User: The target is Abl interactor 1, possibly just one domain of it, with this sequence: MAELQMLLDEEIPAGKRALVESYQNLTRVADYCENNYVQAEDKRKALEETKAYTTQSLASVAYQINALANNVLQLLDIQASIYFSTQTSSQ

The starting binder is a nanobody: QVQLVESGGGLVQAGGSLRLACIASGRTSSLKAMAWFRQAPGKEREFVAAITLPFGFAYYGESVKGRFTISRDNAKNTVYLQMNRLKPEDTAVYFCAAAGSVTLELSREEKYDFWGQGTQVTVSS

Modelled complex:
Amino acid sequence: MAELQMLLDEEIPAGKRALVESYQNLTRVADYCENNYVQAEDKRKALEETKAYTTQSLASVAYQINALANNVLQLLDIQASIYFSTQTSSQ
Amino acid sequence: QVQLVESGGGLVQAGGSLRLACIASGRTSSLKAMAWFRQAPGKEREFVAAITLPFGFAYYGESVKGRFTISRDNAKNTVYLQMNRLKPEDTAVYFCAAAGSVTLELSREEKYDFWGQGTQVTVSS
């Protein structure tokens, strides 16, 4: 089954790697925002940048979770189809 | 005040690979995202991939997910699109775009302030 092979070998592992990279990037965002606020002369501008980057970072994580969840749902649908076919054939 | 120049396009057989580059020049320190869009003849421009700057969050269009990878170099002035397992449906002019403001809507072409002239990618069967 080409769909199953793509999910197991390529799409799900890629989604996992993307989520791990997003986690690592969140750490860099947190460090940047903390330093930027502490050193800023214009605290209002620094807070607006923090809001923008925090929102963008959280949206990225949500995007990666949704993509991975969709792949897992496809996997479950394929497994159900295989189960049905196996049950039918053995009768 | 930002110029984008694409390179790396060409003719390739189905199943092959290409790597596009987009070199940004000018006031590049203000850029918050760079992206690739593509337009096939008679079709609307389609989002391919985007990467946020400086932190590097990557986004992909559904039709290229798992096959294309967007990345940047250490200097952050160049963004790459690695295109693997190319299909005839990937044939298009590929445009580099860049945004000067942070946006959540990275797939929307209206959010990008600067555009390259495009590079042709042709995938033969």

Where does it sit?

Advisor: It lies against a helical surface, mainly target Ser22 to Tyr32 and Tyr53 to Gln64, using chiefly CDR2 and CDR3. Numbering is sequential along each chain, not by an antibody scheme. All structures are computed, and each outcome comes from comparing predicted interfaces, not from measurement. Every candidate is built on the best design so far, the baseline, and judged against it.

User: What do L53F, F55I and Y59P do?

Advisor: Binder Leu53 grazes target Tyr53. Binder Phe55 rests against target Arg28, Val29, Tyr32 and Tyr53, with backbone hydrogen bonds to Asn25 and Arg28. Binder Tyr59 meets target Ser60 and Tyr63, hydrogen-bonding to the former's backbone. Predicted affinity decreases, and no reliable pose emerges. Losing aromatic packing could hurt, as could proline's backbone restraint.

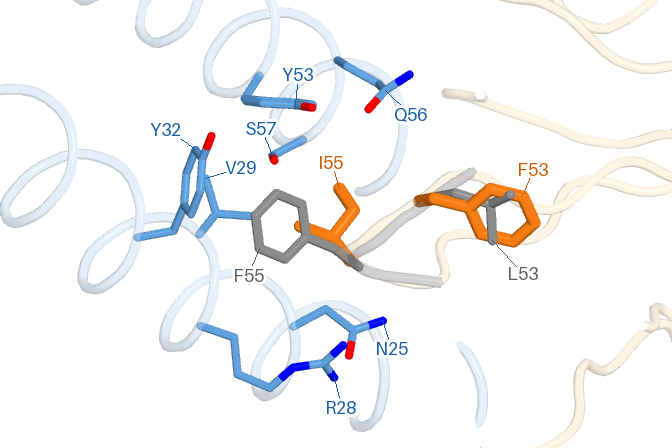
F55I and L53F are overlaid on the earlier pose near target Arg28, Tyr32 and Tyr53, with old side chains gray, new ones orange and target residues blue. Each close-up shows one of several predicted models, with close polar atoms joined by dashes; only those that persist from model to model count as bonds in the text.

User: And L53I with F55Y?

Advisor: These alter the same light Leu53 contact and broad Phe55 contact on the binder. Predicted affinity decreases, leaving the placement uncertain. Tyrosine keeps the ring, so either its hydroxyl fits poorly or the branched isoleucine may disturb the loop.

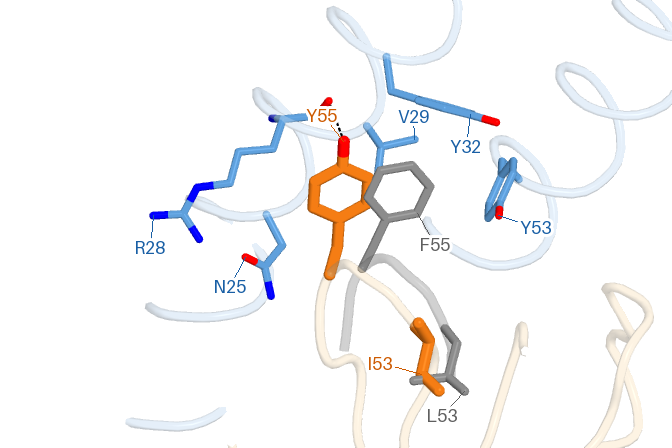
F55Y and L53I appear beside target Val29, Tyr32 and Tyr53.

User: What about L53S, F55S and Y59K?

Advisor: The original trio reaches from target Arg28 across to Tyr63. This candidate decreases predicted affinity and has no dependable pose. Polar replacements probably remove useful hydrophobic surface, though their effects cannot be separated.

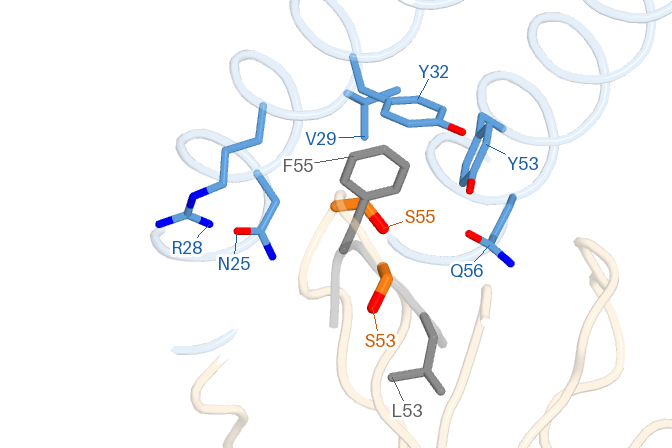
F55S and L53S are shown with target Arg28, Tyr32 and Tyr53.

User: How does P54K fare?

Advisor: Binder Pro54 leans on target Tyr53. The result is a decrease in predicted affinity, with no settled arrangement. In this baseline, proline may supply both packing and a helpful loop shape.

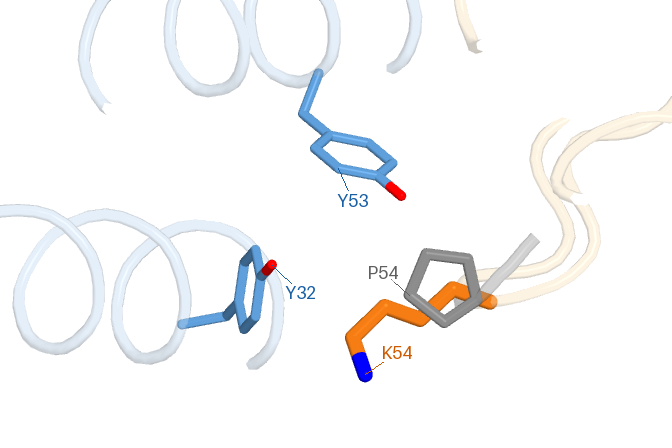
P54K is drawn near target Tyr32 and Tyr53.

User: What follows from F55T, V102L and T103P?

Advisor: Besides binder Phe55, these replace Val102, which contacts target Gln56, and binder Thr103, which only brushes it. Predicted affinity decreases, and the new contacts are unclear. The missing ring or a stiffened CDR3 could be responsible.

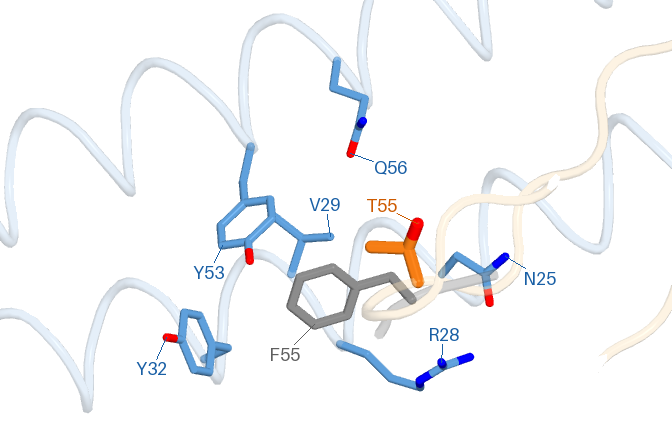
F55T is overlaid on the earlier pose by target Arg28, Val29 and Tyr32.

User: And T52L, Y59N and L104E?

Advisor: Binder Thr52 touches target Gln56, binder Tyr59 covers target Ser60 and Tyr63, and binder Leu104 meets target Thr55 and Gln56. Predicted affinity increases, and all three substitutions enter the baseline.

The pose shifts. Binder Leu52 still meets target Gln56, while binder Asn59 hydrogen-bonds to that residue's side chain and backbone. Binder Glu104 lies against target Lys51 and Ala52, with a hydrogen bond to Thr55 and a backbone bond to Gln56. Binder Lys32 gains a salt bridge to target Glu49, and binder Leu53 and Ala58 gain backbone bonds to target Tyr53 and Ser60, respectively. Binder Pro54 and Phe55 lose their packing against target Tyr53, and Phe55 its bond to target Arg28. Better polar pairing plausibly outweighs those losses, but no single substitution can take the credit.

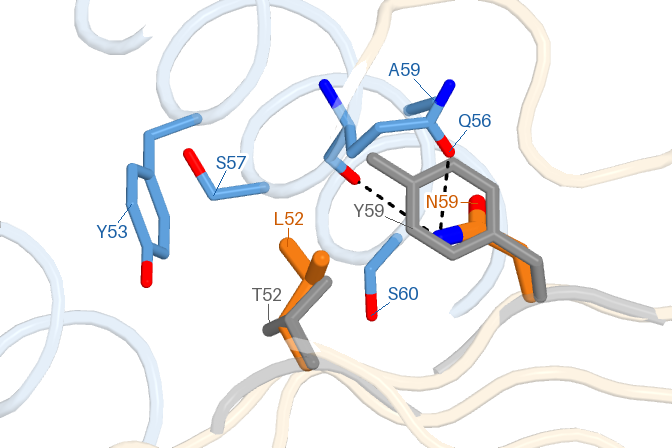
Y59N and T52L appear near target Gln56 and Ser60, with the old binder overlaid on the new pose.

User: What does L52F do?

Advisor: Binder Leu52 sits against target Gln56. With phenylalanine, predicted affinity decreases. The ring also reaches target Ala52 and Tyr53, but binder Leu53 loses its backbone bond to target Tyr53. Extra bulk may displace the loop, so more contact need not help.

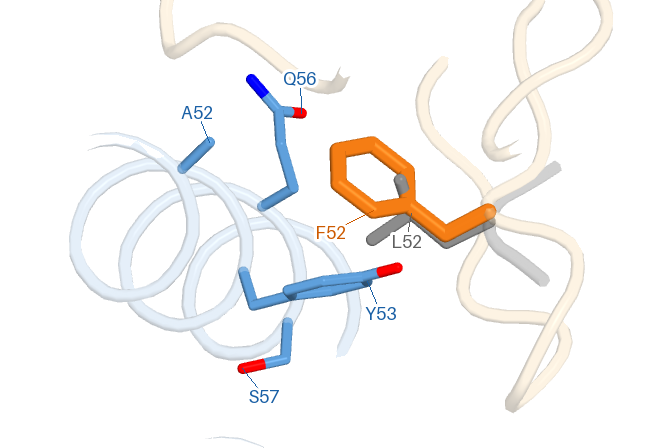
L52F is shown among target Ala52, Tyr53 and Gln56.

User: How about N59T with V102L?

Advisor: Binder Asn59 hydrogen-bonds to target Gln56, and binder Val102 now contacts target Ala52 and Tyr53. The pair decreases predicted affinity. Leucine keeps valine's partners, whereas threonine only skims Gln56, making the lost hydrogen bonds the likelier cause.

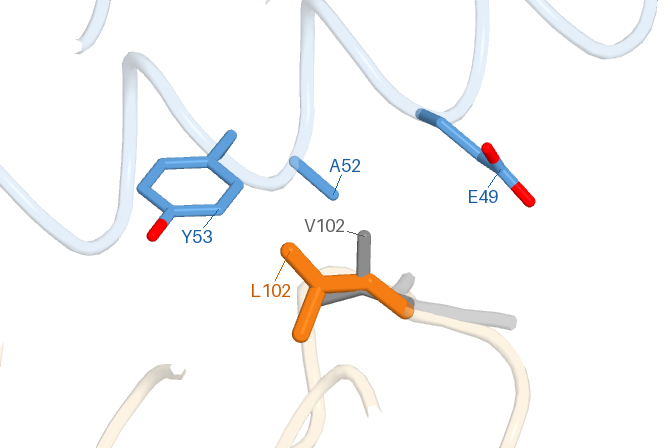
V102L is drawn with target Glu49, Ala52 and Tyr53.

User: And F57V?

Advisor: Binder Phe57 nestles among target Ser22, Asn25, Leu26, Val29, Ser57 and Ser60. Predicted affinity decreases sharply, and no credible pose remains. Valine is probably too small to bridge these helical stretches.

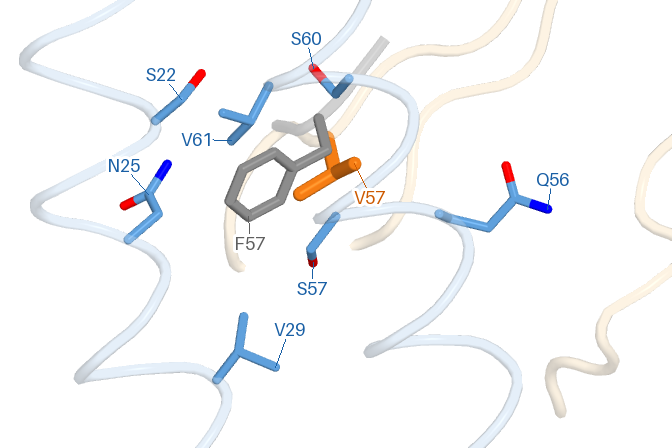
F57V appears beside target Asn25, Val29 and Ser60.

User: What happens with L52S, F55L and E105Q?

Advisor: Binder Leu52 contacts target Gln56, which binder Glu105 grazes, while binder Phe55 covers target Asn25, Arg28, Val29 and Tyr32. There is a large decrease in predicted affinity, with placement unresolved. Reduced hydrophobic packing is a plausible cause, although a charge changes too.

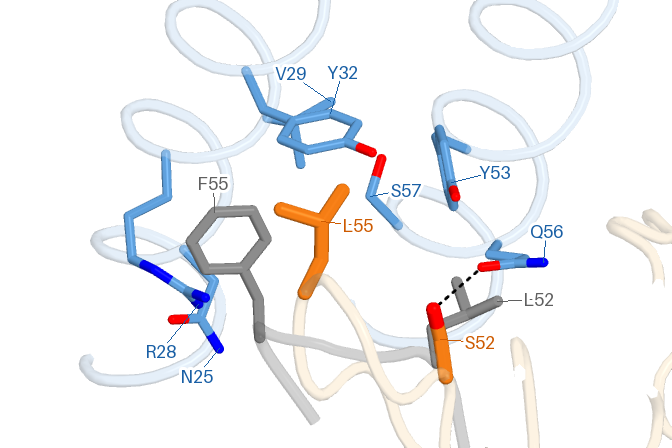
F55L and L52S are shown near target Val29, Tyr32 and Gln56.

User: What about F57Y and T103Q?

Advisor: Binder Phe57 occupies the patch around target Leu26, and binder Thr103 brushes target Ala52 and Gln56. Predicted affinity decreases steeply, without a trustworthy pose. Burying tyrosine's hydroxyl may be costly, but glutamine could also contribute.

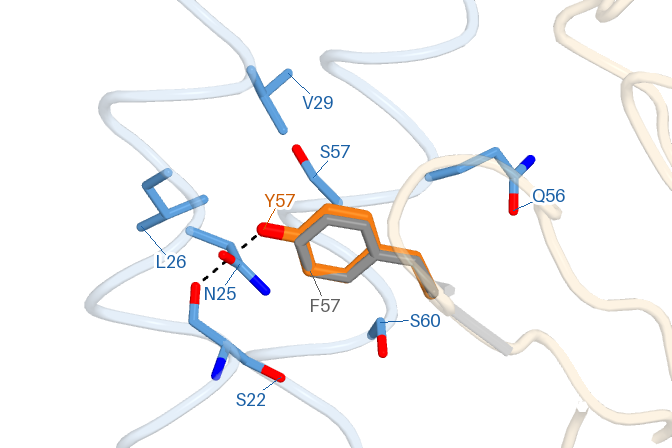
F57Y is drawn among target Ser22, Leu26 and Val29.

User: And F57S with L106S?

Advisor: Alongside binder Phe57, this replaces Leu106, which rests on target Gln56. Predicted affinity decreases greatly, and the binder cannot be placed reliably. Small polar serines probably leave both patches poorly covered.

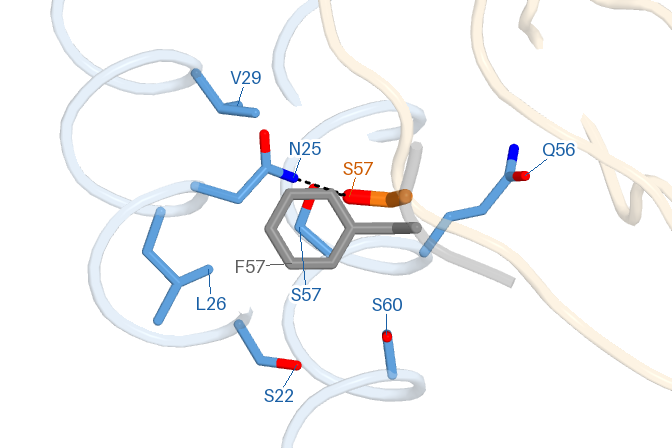
F57S appears with target Leu26, Val29 and Ser57.

User: How do F57L and L106R compare?

Advisor: The same ring and Gln56 contact are at stake. This candidate strongly decreases predicted affinity and yields no clear pose. Hydrophobicity without phenylalanine's flat shape may be insufficient, though arginine's added charge clouds that reading.

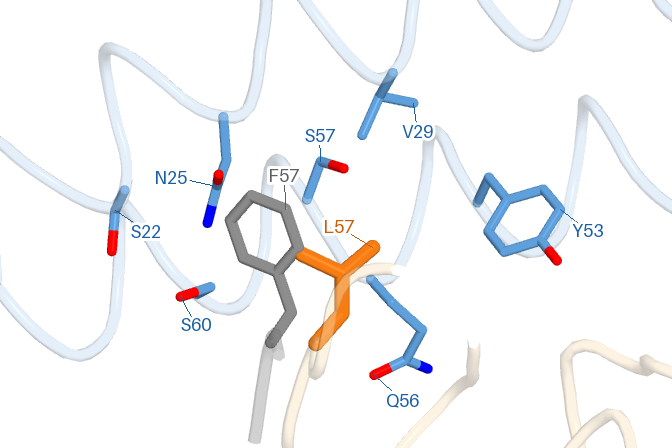
F57L is shown beside target Asn25, Val29 and Ser60.

User: What comes of K32G, F55L and N59T?

Advisor: Binder Lys32, in CDR1, pairs with target Glu49. Binder Phe55 covers the patch around target Val29, and binder Asn59 bonds to target Gln56. Predicted affinity decreases markedly, leaving the geometry uncertain. Charge pairing, packing and hydrogen bonding may all suffer.

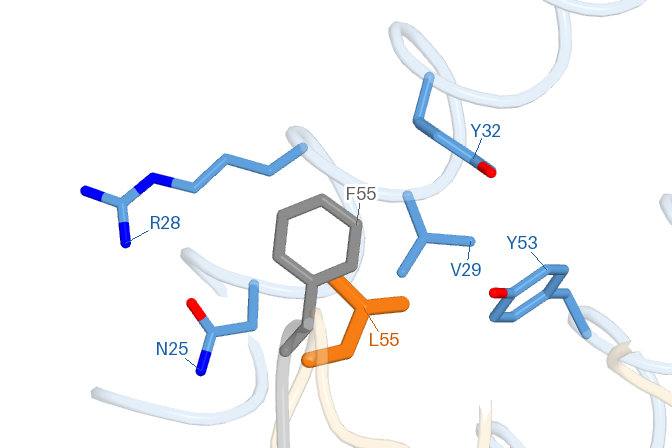
F55L is overlaid on the earlier pose near target Arg28, Val29 and Tyr32.

User: And S101E?

Advisor: Binder Ser101, in CDR3, has no consistent target partner. Predicted affinity increases, so the substitution joins the baseline. Glutamate forms a salt bridge with target Lys45, a likely source of the gain. Binder Phe55 regains target Tyr53, binder Asn59 meets target Ser60, and binder Thr103 adds a backbone bond to target Gln56, although binder Leu53 loses its own to target Tyr53.

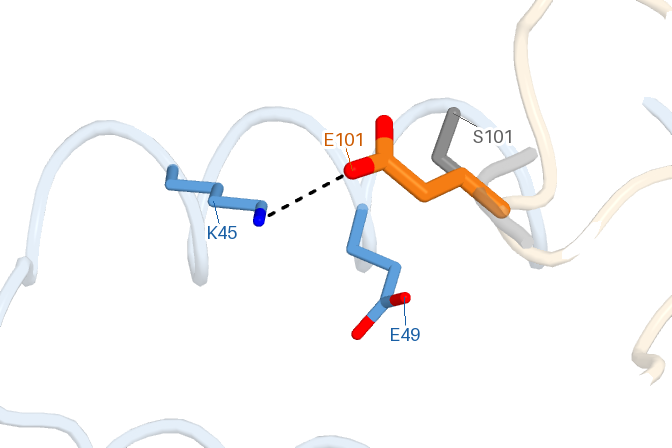
S101E is drawn with target Lys45 and Glu49.

User: What about F55S, E104K and L106S?

Advisor: Binder Phe55 covers its patch, including target Tyr53. Binder Glu104 now forms a salt bridge with target Lys51, and binder Leu106 touches target Gln56. A large decrease in predicted affinity follows, with no convincing pose. Charge reversal could repel Lys51, while the serines probably sacrifice packing.

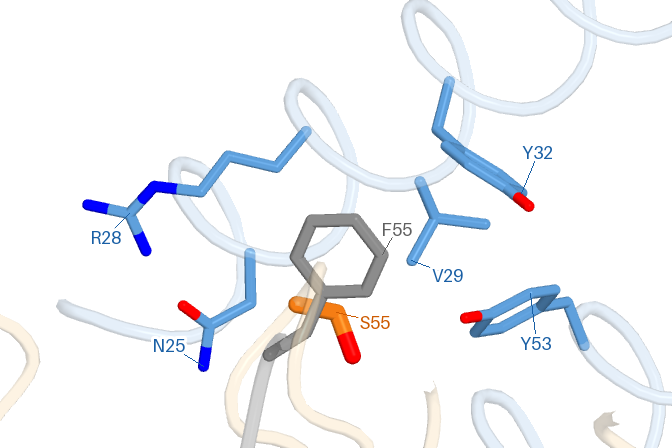
F55S appears near target Arg28, Tyr32 and Tyr53.

User: How does P54K fare with G100E?

Advisor: Binder Pro54 now only grazes target Tyr53, and binder Gly100, in CDR3, has no stable target contact. Predicted affinity increases greatly, and both substitutions are kept. Binder Lys54 just brushes target Arg28 and Tyr32, binder Glu100 finds no steady partner, and binder Asn59 adds contact with target Ala59. These contacts do not explain so large a gain. P54K alone was unfavorable earlier, so the shifted pose may make proline dispensable, or G100E may drive the change.

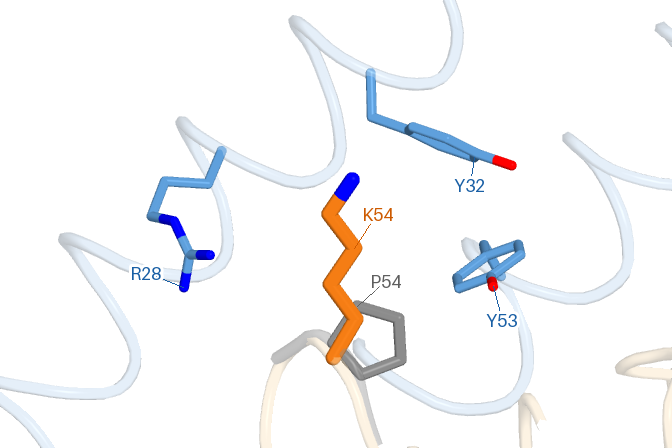
P54K is shown with target Arg28, Tyr32 and Tyr53.

User: And K54N, N59G and E104Q?

Advisor: Binder Lys54 makes only those light contacts. Binder Asn59 hydrogen-bonds to target Gln56 and Ser60, and binder Glu104 engages target Lys51, Ala52, Thr55 and Gln56. Predicted affinity decreases, so the baseline stands. Binder Asn54 gains a backbone bond to target Arg28, and binder Gln104 keeps glutamate's contacts, but Gly59 loses steady contact altogether. That loss seems the likeliest cause, though the removed charges may matter.

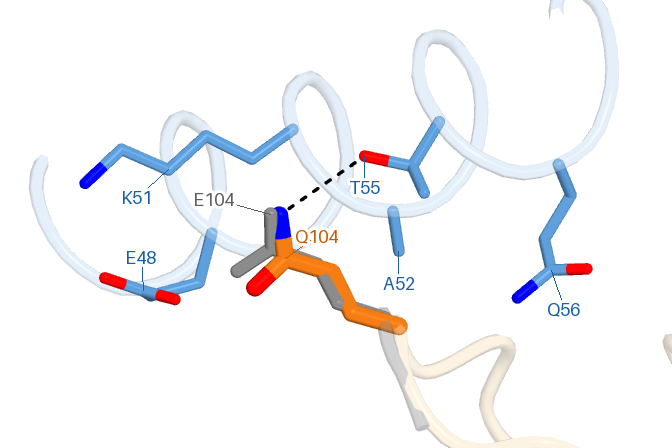
E104Q is drawn beside target Lys51, Thr55 and Gln56.

User: Which design comes out best overall?

Advisor: The one carrying T52L, P54K, Y59N, G100E, S101E and L104E. Its modelled interface is confident, and its predicted affinity is far above the start's: QVQLVESGGGLVQAGGSLRLACIASGRTSSLKAMAWFRQAPGKEREFVAAILLKFGFANYGESVKGRFTISRDNAKNTVYLQMNRLKPEDTAVYFCAAAEEVTEELSREEKYDFWGQGTQVTVSS

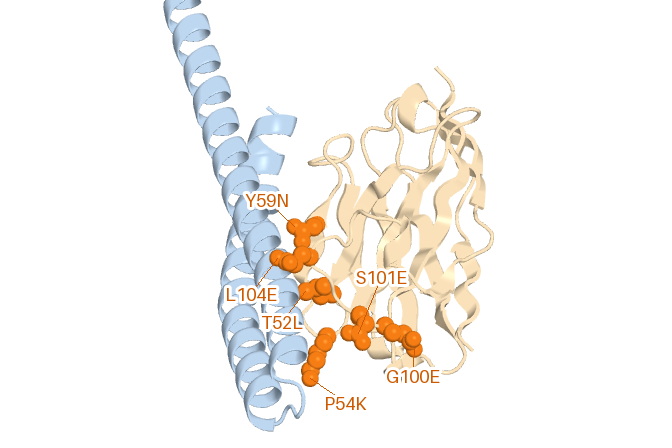
The whole final complex shows the target in pale blue, the binder in pale orange and the changed side chains as orange spheres.

User: What does this target want from a binder?

Advisor: The predictions favor phenylalanines at binder positions 55 and 57, covering the helical surface around target Val29. The evidence is firmest for Phe57, since Phe55 never changes alone. Around target Gln56, they favor binder Leu52 over a bulkier ring, Asn59 for hydrogen bonding, and retaining Val102 and Leu106 for packing, though most of these are judged in combination.

They also favor complementary charges: binder Lys32 opposite target Glu49, and binder Glu101 and Glu104 toward target Lys45 and Lys51, although neither glutamate's salt bridge features in the final interface. Binder Lys54 and Glu100 are supported only as a pair in the later baseline.

The predictions argue against shrinking or hydroxylating either phenylalanine, crowding position 52, removing the amide at 59, or placing a positive charge at 104.